Side-chain substitutions in a nanobody against a Campylobacterales RCK N-terminal domain-containing protein

The starting design was a 115-residue nanobody (VHH) modelled against an RCK N-terminal domain-containing protein from Campylobacterales, whose sequence here may represent a single domain. All structures and binding effects described below were computed, and none was measured.

Target sequence: MLVIGDKLIHFENIFFISSIQDIKNTKANSTLIFNYDEVLLKYVSENSISSAVIVTSIKEAIYANCLNAKYIISNQDLAKEIQKIADNYMFDSKNLAIIKSNDEFEQIAKNEIDGAIYEYLLELSDS

Starting nanobody sequence: EVQLVESGGGLVQTGDSLRLSCAASGSTDDIYIMAWFRQAPGKQRELVARVYNGGVTNYADFAKVRFTISRDTAKQTVYLQMSSLRPEDTAVYYCAVAGFPREYWGQGTQVTVSS

A model of the two together, with the target as the first chain:
Amino acid sequence: MLVIGDKLIHFENIFFISSIQDIKNTKANSTLIFNYDEVLLKYVSENSISSAVIVTSIKEAIYANCLNAKYIISNQDLAKEIQKIADNYMFDSKNLAIIKSNDEFEQIAKNEIDGAIYEYLLELSDS
Amino acid sequence: EVQLVESGGGLVQTGDSLRLSCAASGSTDDIYIMAWFRQAPGKQRELVARVYNGGVTNYADFAKVRFTISRDTAKQTVYLQMSSLRPEDTAVYYCAVAGFPREYWGQGTQVTVSS
């Protein structure tokens, strides 16, 4: 099981982006996180830039895999559905469920999802 | 463990500018998002603005024109430059950060805008 964002488990440099212009502010050899966006996804694919794409549907997950996203990120319910498809079609992209804490590791592992990513890399919740 | 200290709040007049600062200390190496929220009396807390470690910013609609968020990564400090202040901007302003393993909140700083 992959784990992204835990302090005990080494992971690559991560930067959130919203546009192609934001890429200039990121370190080389970083993985770029963005909400599903066809323009960004096409750009990172054409330029062989490592990406982690936040998706809200199976359709978006399929496009992300076809366009060589390193990671596909979604909420746990959607990640569970995506994992069935990813296993059936042998996705190269790794499927990540969003977690809040390491208390959730066992549930992600029991659902046989490729990995987990900590929510703090993506957003802040209301208090 | 991250601790947050807000400063720069106070009493100002309509049309004034004010700069809020929030310094993060402790285990700050893994801070990915810094943000300002506000809570007016009798209302729910709301996002004002946030900034990611790569410089991407998001603003609430009410803040897009009049407020600017910025981050000094070396000091792990986030700023909120507020201009053209109005009485409806009166609130407690909270600093928040997203870092491993969770989010952390400051105690808040009062901003009061008089007519």

Residues are numbered sequentially along each chain, without an antibody numbering scheme. In CDR1, Asp30 formed a salt bridge with target Lys7, Tyr32 lay against target Tyr120 and Leu121, and Ile33 met target Glu123 and Leu124. CDR2 residues Tyr52, Asn53 and Val56 covered the target's Ile14 to Ile17 stretch and nearby Asp22. In CDR3, Ala98 touched target Tyr120 and Leu124, Phe100 rested among target Gly5, Asp6, Lys7, Tyr118 and Tyr120, and Glu103 hydrogen-bonded to target Ser125. Framework Phe37 also met target Leu124.

Each variant was built on, and compared with, the best design at that point, called the current lead.

1. Changing Val97 to Ile in CDR3 left predicted binding about the same. Both side chains only grazed target Leu124, so the added carbon apparently found nothing further to cover. The starting design remained the current lead.

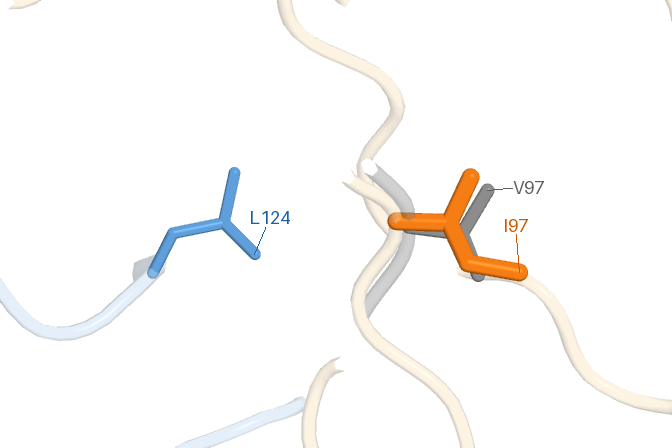
Val97 to Ile beside target Leu124, with the old side chain in gray, the new one in orange and target residues in blue. These views use one predicted model apiece and draw its polar contacts as dashes; the text counts only contacts that most of the models share.

2. Ala98 to Lys, also in CDR3, gave a large predicted loss and was dropped. Alanine had sat against target Tyr120 and Leu124, whereas the lysine variant could not be placed reliably on the target. A long, charged side chain probably could not fit where a methyl group met these largely nonpolar neighbors.

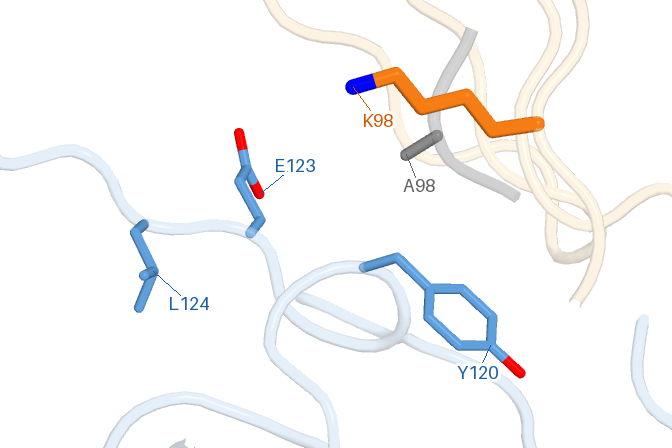
Ala98 to Lys, with target Tyr120, Glu123 and Leu124.

3. With Tyr52 to Met in CDR2 and Gly99 to Ile in CDR3, predicted binding was weaker. Tyr52 had contacted target Phe16 and hydrogen-bonded to the backbone of target Leu122. Methionine reached target Phe15 and Phe16 but lacked that bond, while position 99 stayed marginal to target Tyr120. The nanobody shifted, gaining hydrogen bonds through Tyr32 and Asn58 but losing packing at Ile33, Asn53 and Val56. The loss could not be assigned to either substitution, and neither was kept.

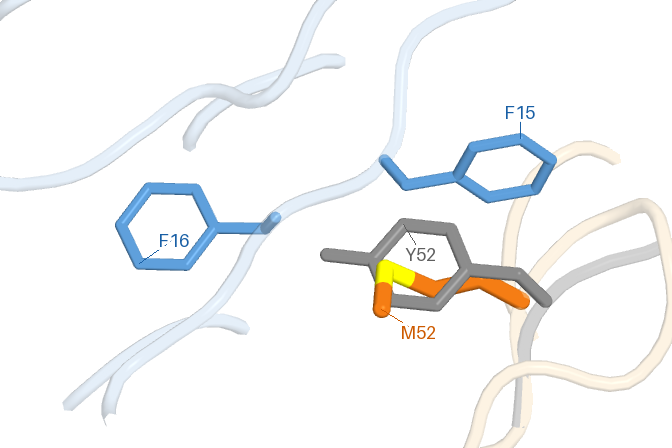
Tyr52 to Met near target Phe15 and Phe16, with the old binder laid onto the new pose.

4. Pro101 to Met in CDR3 had no clear effect on computed binding and was not retained. Proline had made only glancing contact with the target, whereas methionine lay against target Asp6, Lys7, Tyr118 and Tyr120. Neighboring binder Phe100 lost its hold on those same tyrosines, suggesting that one side chain had simply taken over surface from another.

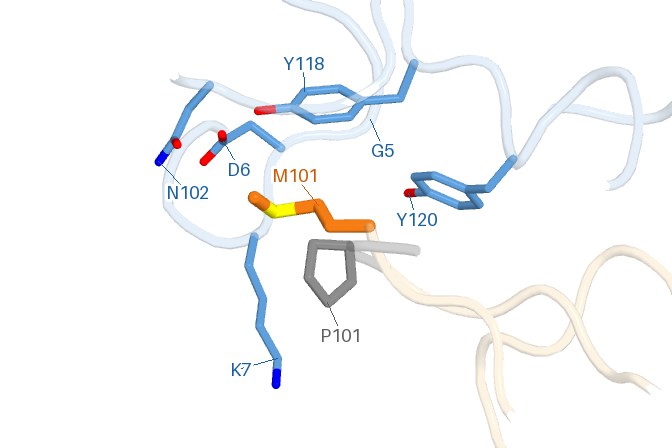
Pro101 to Met, with target Asp6, Lys7, Tyr118 and Tyr120.

5. Tyr32 to Asp in CDR1 was combined with Tyr52 to Ser in CDR2, and computed binding went down sharply. The tyrosines had covered target Tyr120, Leu121 and Phe16, and without them no dependable pose emerged. Small polar side chains were probably poor partners for this hydrophobic surface, although their separate effects were unresolved. Both tyrosines stayed.

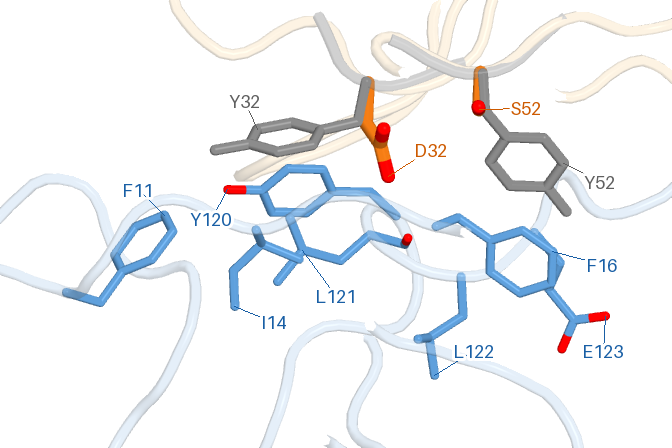
Tyr32 to Asp and Tyr52 to Ser laid onto the earlier design's pose, with target Phe16, Tyr120, Leu121 and Leu122.

6. For Gly54 to Ser in CDR2 together with Gly99 to Ala in CDR3, the predicted effect was positive. Gly54 had scarcely reached target Phe15 and Asn25, whereas serine settled against target Phe15 and Lys27. Ala99 made no consistent contact. The pose moved: binder Tyr32 gained target Phe11 and a hydrogen bond to the Ile14 backbone, while binder Tyr52 left target Phe16 and the Leu122 backbone for Phe15. The new packing or reduced loop flexibility may have contributed, but neither substitution was tested alone. This variant became the current lead.

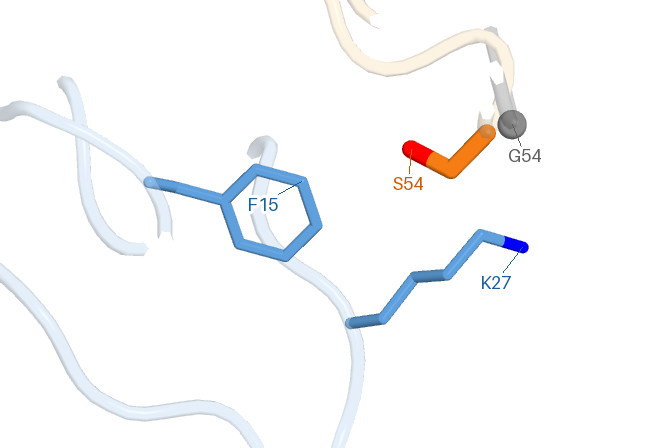
Gly54 to Ser beside target Phe15 and Lys27, with the old binder laid onto the new pose.

7. Tyr32 to Phe in CDR1 was expected to hurt binding. Phenylalanine still met target Tyr120 and Leu121 and touched Ile14, but it lost target Phe11 and, lacking a hydroxyl, the hydrogen bond to the Ile14 backbone. These losses may have contributed, though they did not establish that the bond was required. Tyrosine was kept.

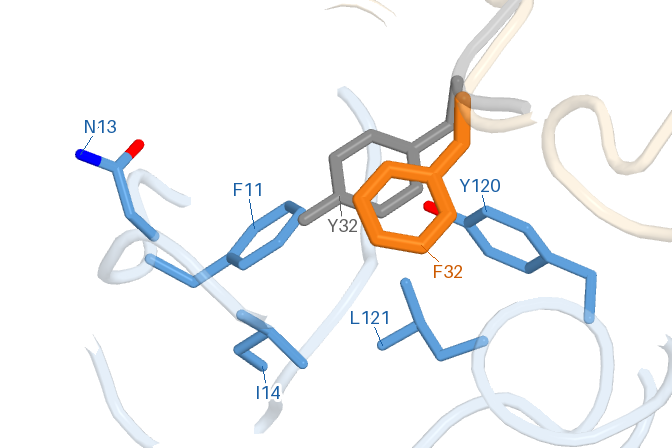
Tyr32 to Phe, with target Phe11, Ile14, Tyr120 and Leu121.

8. Replacing Glu103 with Ser in CDR3 produced a predicted gain. Glutamate had lain against target Leu124 and hydrogen-bonded to the Ser125 backbone. Serine instead engaged target Glu123, packing against it and forming hydrogen bonds through both side chain and backbone. A small, neutral donor plausibly suited this acidic end of the target better than another carboxylate. Ser103 joined the current lead.

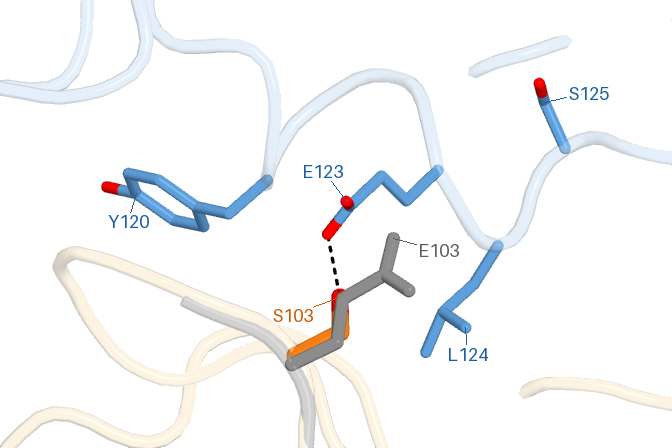
Glu103 to Ser, with target Glu123, Leu124 and Ser125.

9. Two CDR1 substitutions, Asp30 to Glu and Tyr32 to Val, left predicted binding essentially unchanged. Glu30 lost the salt bridge to target Lys7. Val32 touched target Tyr120, giving up the tyrosine's contacts with Phe11, Leu121 and the Ile14 backbone. The contacts did not explain why this was tolerated when phenylalanine at position 32 was not, and the result argued against either polar interaction being indispensable. The pair was not carried forward.

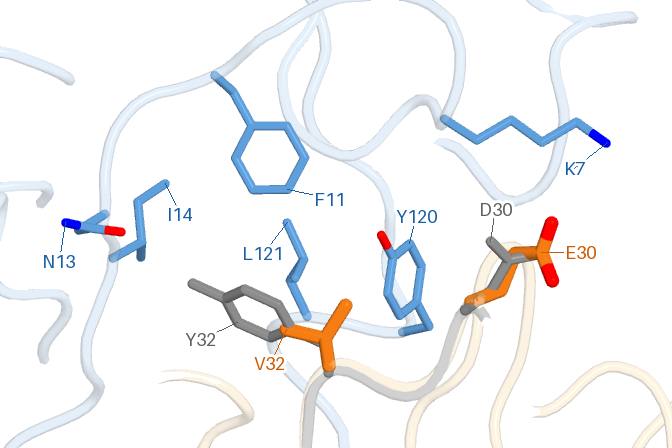
Asp30 to Glu and Tyr32 to Val, with target Lys7, Phe11, Ile14, Tyr120 and Leu121.

10. At the same positions, Asp30 to Arg with Tyr32 to Ile had a negative predicted effect. Arg30 left target Lys7 and only brushed Phe11, while Ile32 kept just a faint contact with target Leu121. The nanobody repositioned, gaining a salt bridge from its Arg45 to target Asp126 but losing the grip of its Arg50 on target Phe16. Repulsion between arginine and target Lys7 was one possible cause, inseparable here from the change at position 32. The variant was set aside.

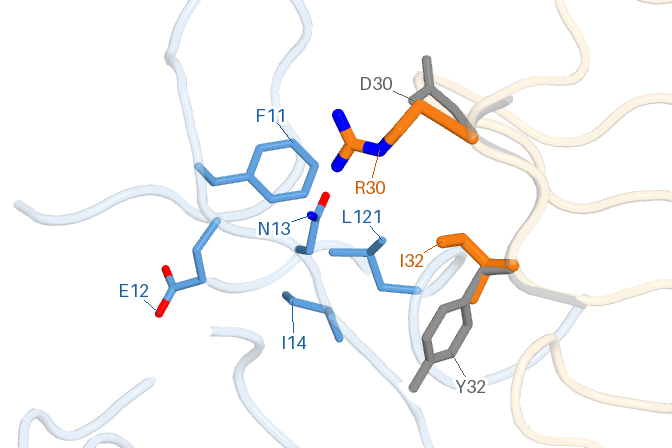
Asp30 to Arg and Tyr32 to Ile near target Phe11, Ile14 and Leu121, with the old binder laid onto the new pose.

11. Phe100 to Tyr and Arg102 to Leu, both in CDR3, were neutral for predicted binding. Tyrosine preserved the ring's contacts with target Asp6, Lys7, Tyr118 and Tyr120 and added a hydrogen bond to Asp6. Leucine, like arginine, hardly engaged the target, and binder Val56 lost contact with target Thr26. The current lead was unchanged.

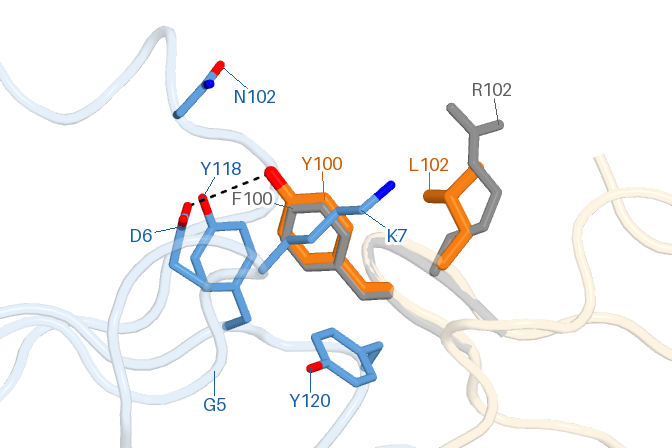
Phe100 to Tyr and Arg102 to Leu, with target Asp6, Lys7, Tyr118 and Tyr120.

12. Tyr52 to Thr in CDR2 made predicted binding much weaker and was discarded. In the current lead, tyrosine lay on target Phe15 and hydrogen-bonded to the Phe16 backbone. Threonine barely reached Phe15, and binder Tyr32 also lost target Phe11. Together with the paired variants carrying methionine or serine here, this suggested a need for both the ring's bulk and its distant hydroxyl.

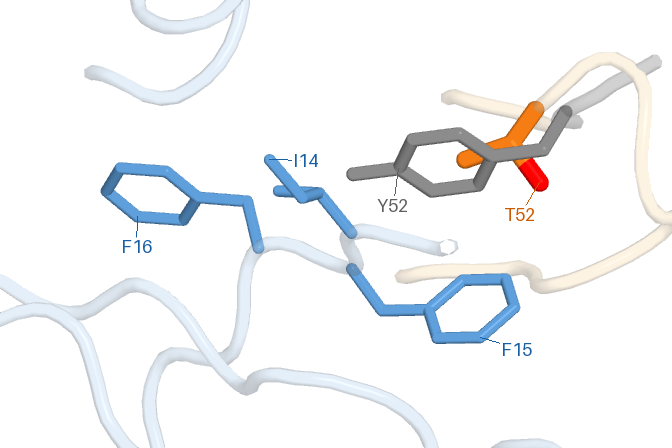
Tyr52 to Thr, with target Ile14, Phe15 and Phe16.

13. When Phe100 to Tyr was made alone, computed binding held roughly level. The hydrogen bond to target Asp6 appeared again and the ring kept its neighbors, while binder Arg50 lost packing against target Phe16. The new bond may have done little more than replace bonds to water. Phenylalanine was retained.

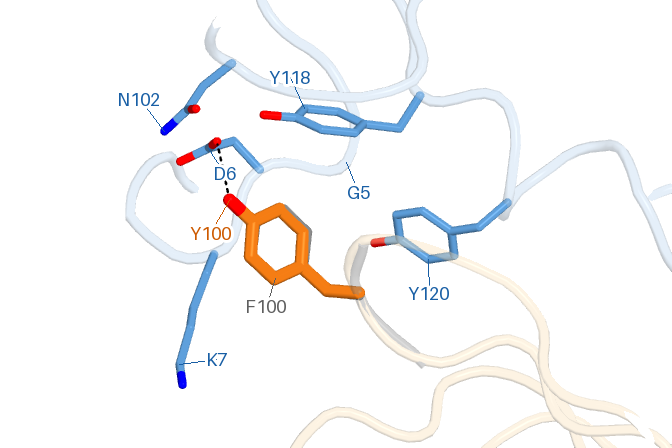
Phe100 to Tyr, with target Asp6, Lys7, Tyr118 and Tyr120.

14. Arg102 to Tyr in CDR3 was expected neither to help nor to hurt. Arginine had skimmed target Tyr120 and Glu123, and tyrosine was similarly distant from target Lys100 and Tyr120, although binder Phe100 picked up target Gly5. As with leucine, this position seemed too peripheral for its chemistry to matter much. Arginine stayed.

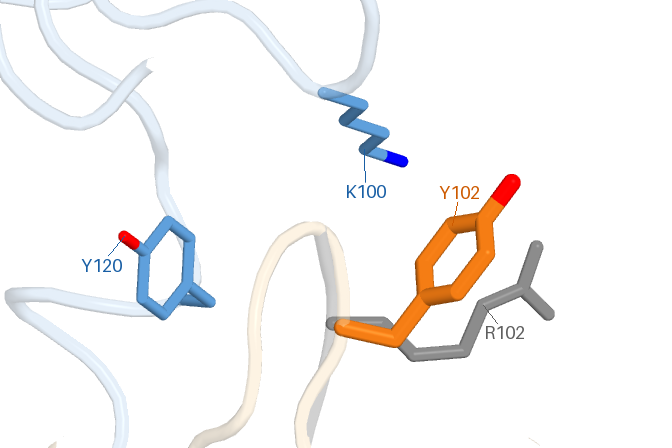
Arg102 to Tyr, with target Lys100 and Tyr120.

15. Computed binding went up with Asn58 to Phe in CDR2. Asparagine had fallen just short of firm contact with target Phe16 and Asp22, whereas the ring rested on target Phe15, Ile17, Asp22 and Thr26. Nearby, binder Val56 traded target Thr26 for Asn25, and binder Arg50 lost packing on target Phe16. The larger nonpolar side chain probably buried a partly hydrophobic patch that had been left open. This variant became the current lead.

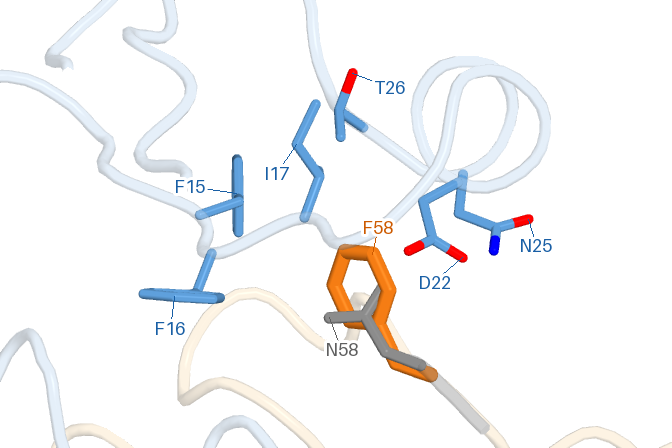
Asn58 to Phe, with target Phe15, Ile17, Asp22 and Thr26.

16. Ser54 to Trp in CDR2 brought a predicted loss. Serine had fitted against target Phe15 and Lys27. Tryptophan kept Phe15 but lay toward target Asn13 and Ile14 in place of Lys27, and binder Ala98 lost target Tyr120. The bulky indole may have disturbed the seating of the other loops, and serine was kept.

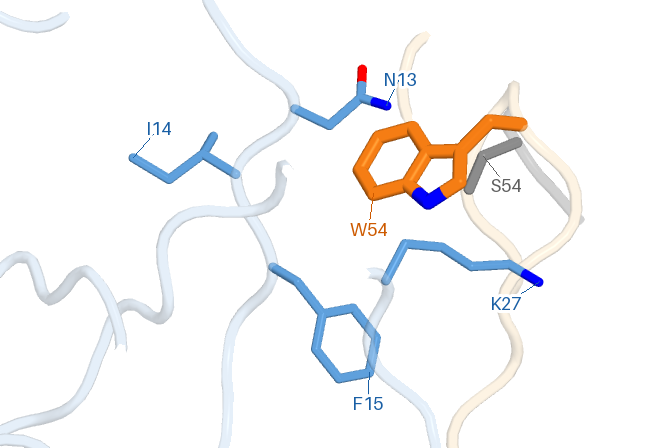
Ser54 to Trp, with target Asn13, Ile14, Phe15 and Lys27.

17. Predicted binding was weaker after Phe100 to Ile in CDR3. Isoleucine retained target Lys7 and Tyr120 and reached Phe11, but gave up Asp6 and Tyr118. Binder Tyr32 also lost target Tyr120, and binder Ala98 lost target Leu124. Since tyrosine had been tolerated here, the site appeared to prefer a flat aromatic ring over a branched aliphatic group. The substitution was not adopted.

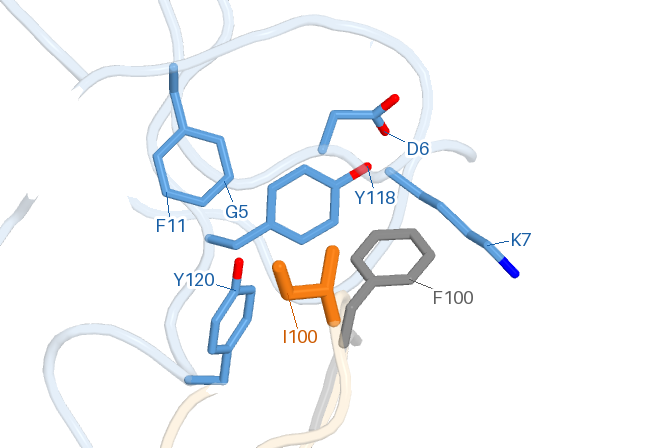
Phe100 to Ile, with target Asp6, Lys7, Phe11, Tyr118 and Tyr120.

The best design overall was variant 15, carrying Gly54 to Ser, Asn58 to Phe, Gly99 to Ala and Glu103 to Ser. Its predicted binding was far stronger than that of the starting design, and its interface was modelled with confidence.

Final nanobody sequence: EVQLVESGGGLVQTGDSLRLSCAASGSTDDIYIMAWFRQAPGKQRELVARVYNSGVTFYADFAKVRFTISRDTAKQTVYLQMSSLRPEDTAVYYCAVAAFPRSYWGQGTQVTVSS

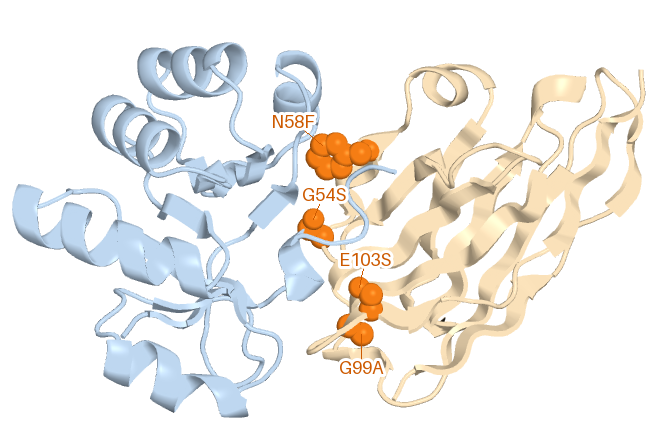
The whole final complex, with the target in pale blue, the binder in pale orange and the side chains that differ from the start as orange spheres.

Overall, the predictions favored aromatic side chains at several anchoring positions of the binder. Tyr52 covered target Phe15 and bonded to the Phe16 backbone, Phe58 extended that coverage to target Ile17, Asp22 and Thr26, and either phenylalanine or tyrosine suited position 100 beside target Asp6, Lys7, Tyr118 and Tyr120. Tyr32 was never improved upon, although valine was tolerated there alongside Glu30.

Small side chains were favored elsewhere in the binder: serine at 54 near target Phe15 and Lys27, alanine at 98 against target Tyr120 and Leu124, and serine at 103 as a neutral partner for target Glu123. Binder Ile33, Ala35, Phe37, Ala96 and Trp105 also surrounded target Leu124, but were not varied. The substitutions tried at 97, 101 and 102 made little difference.

The predictions argued against lysine at 98, tryptophan at 54, phenylalanine at 32, isoleucine at 100 and the pairing of Arg30 with Ile32, and they consistently disfavored variants that gave up the tyrosine at 52.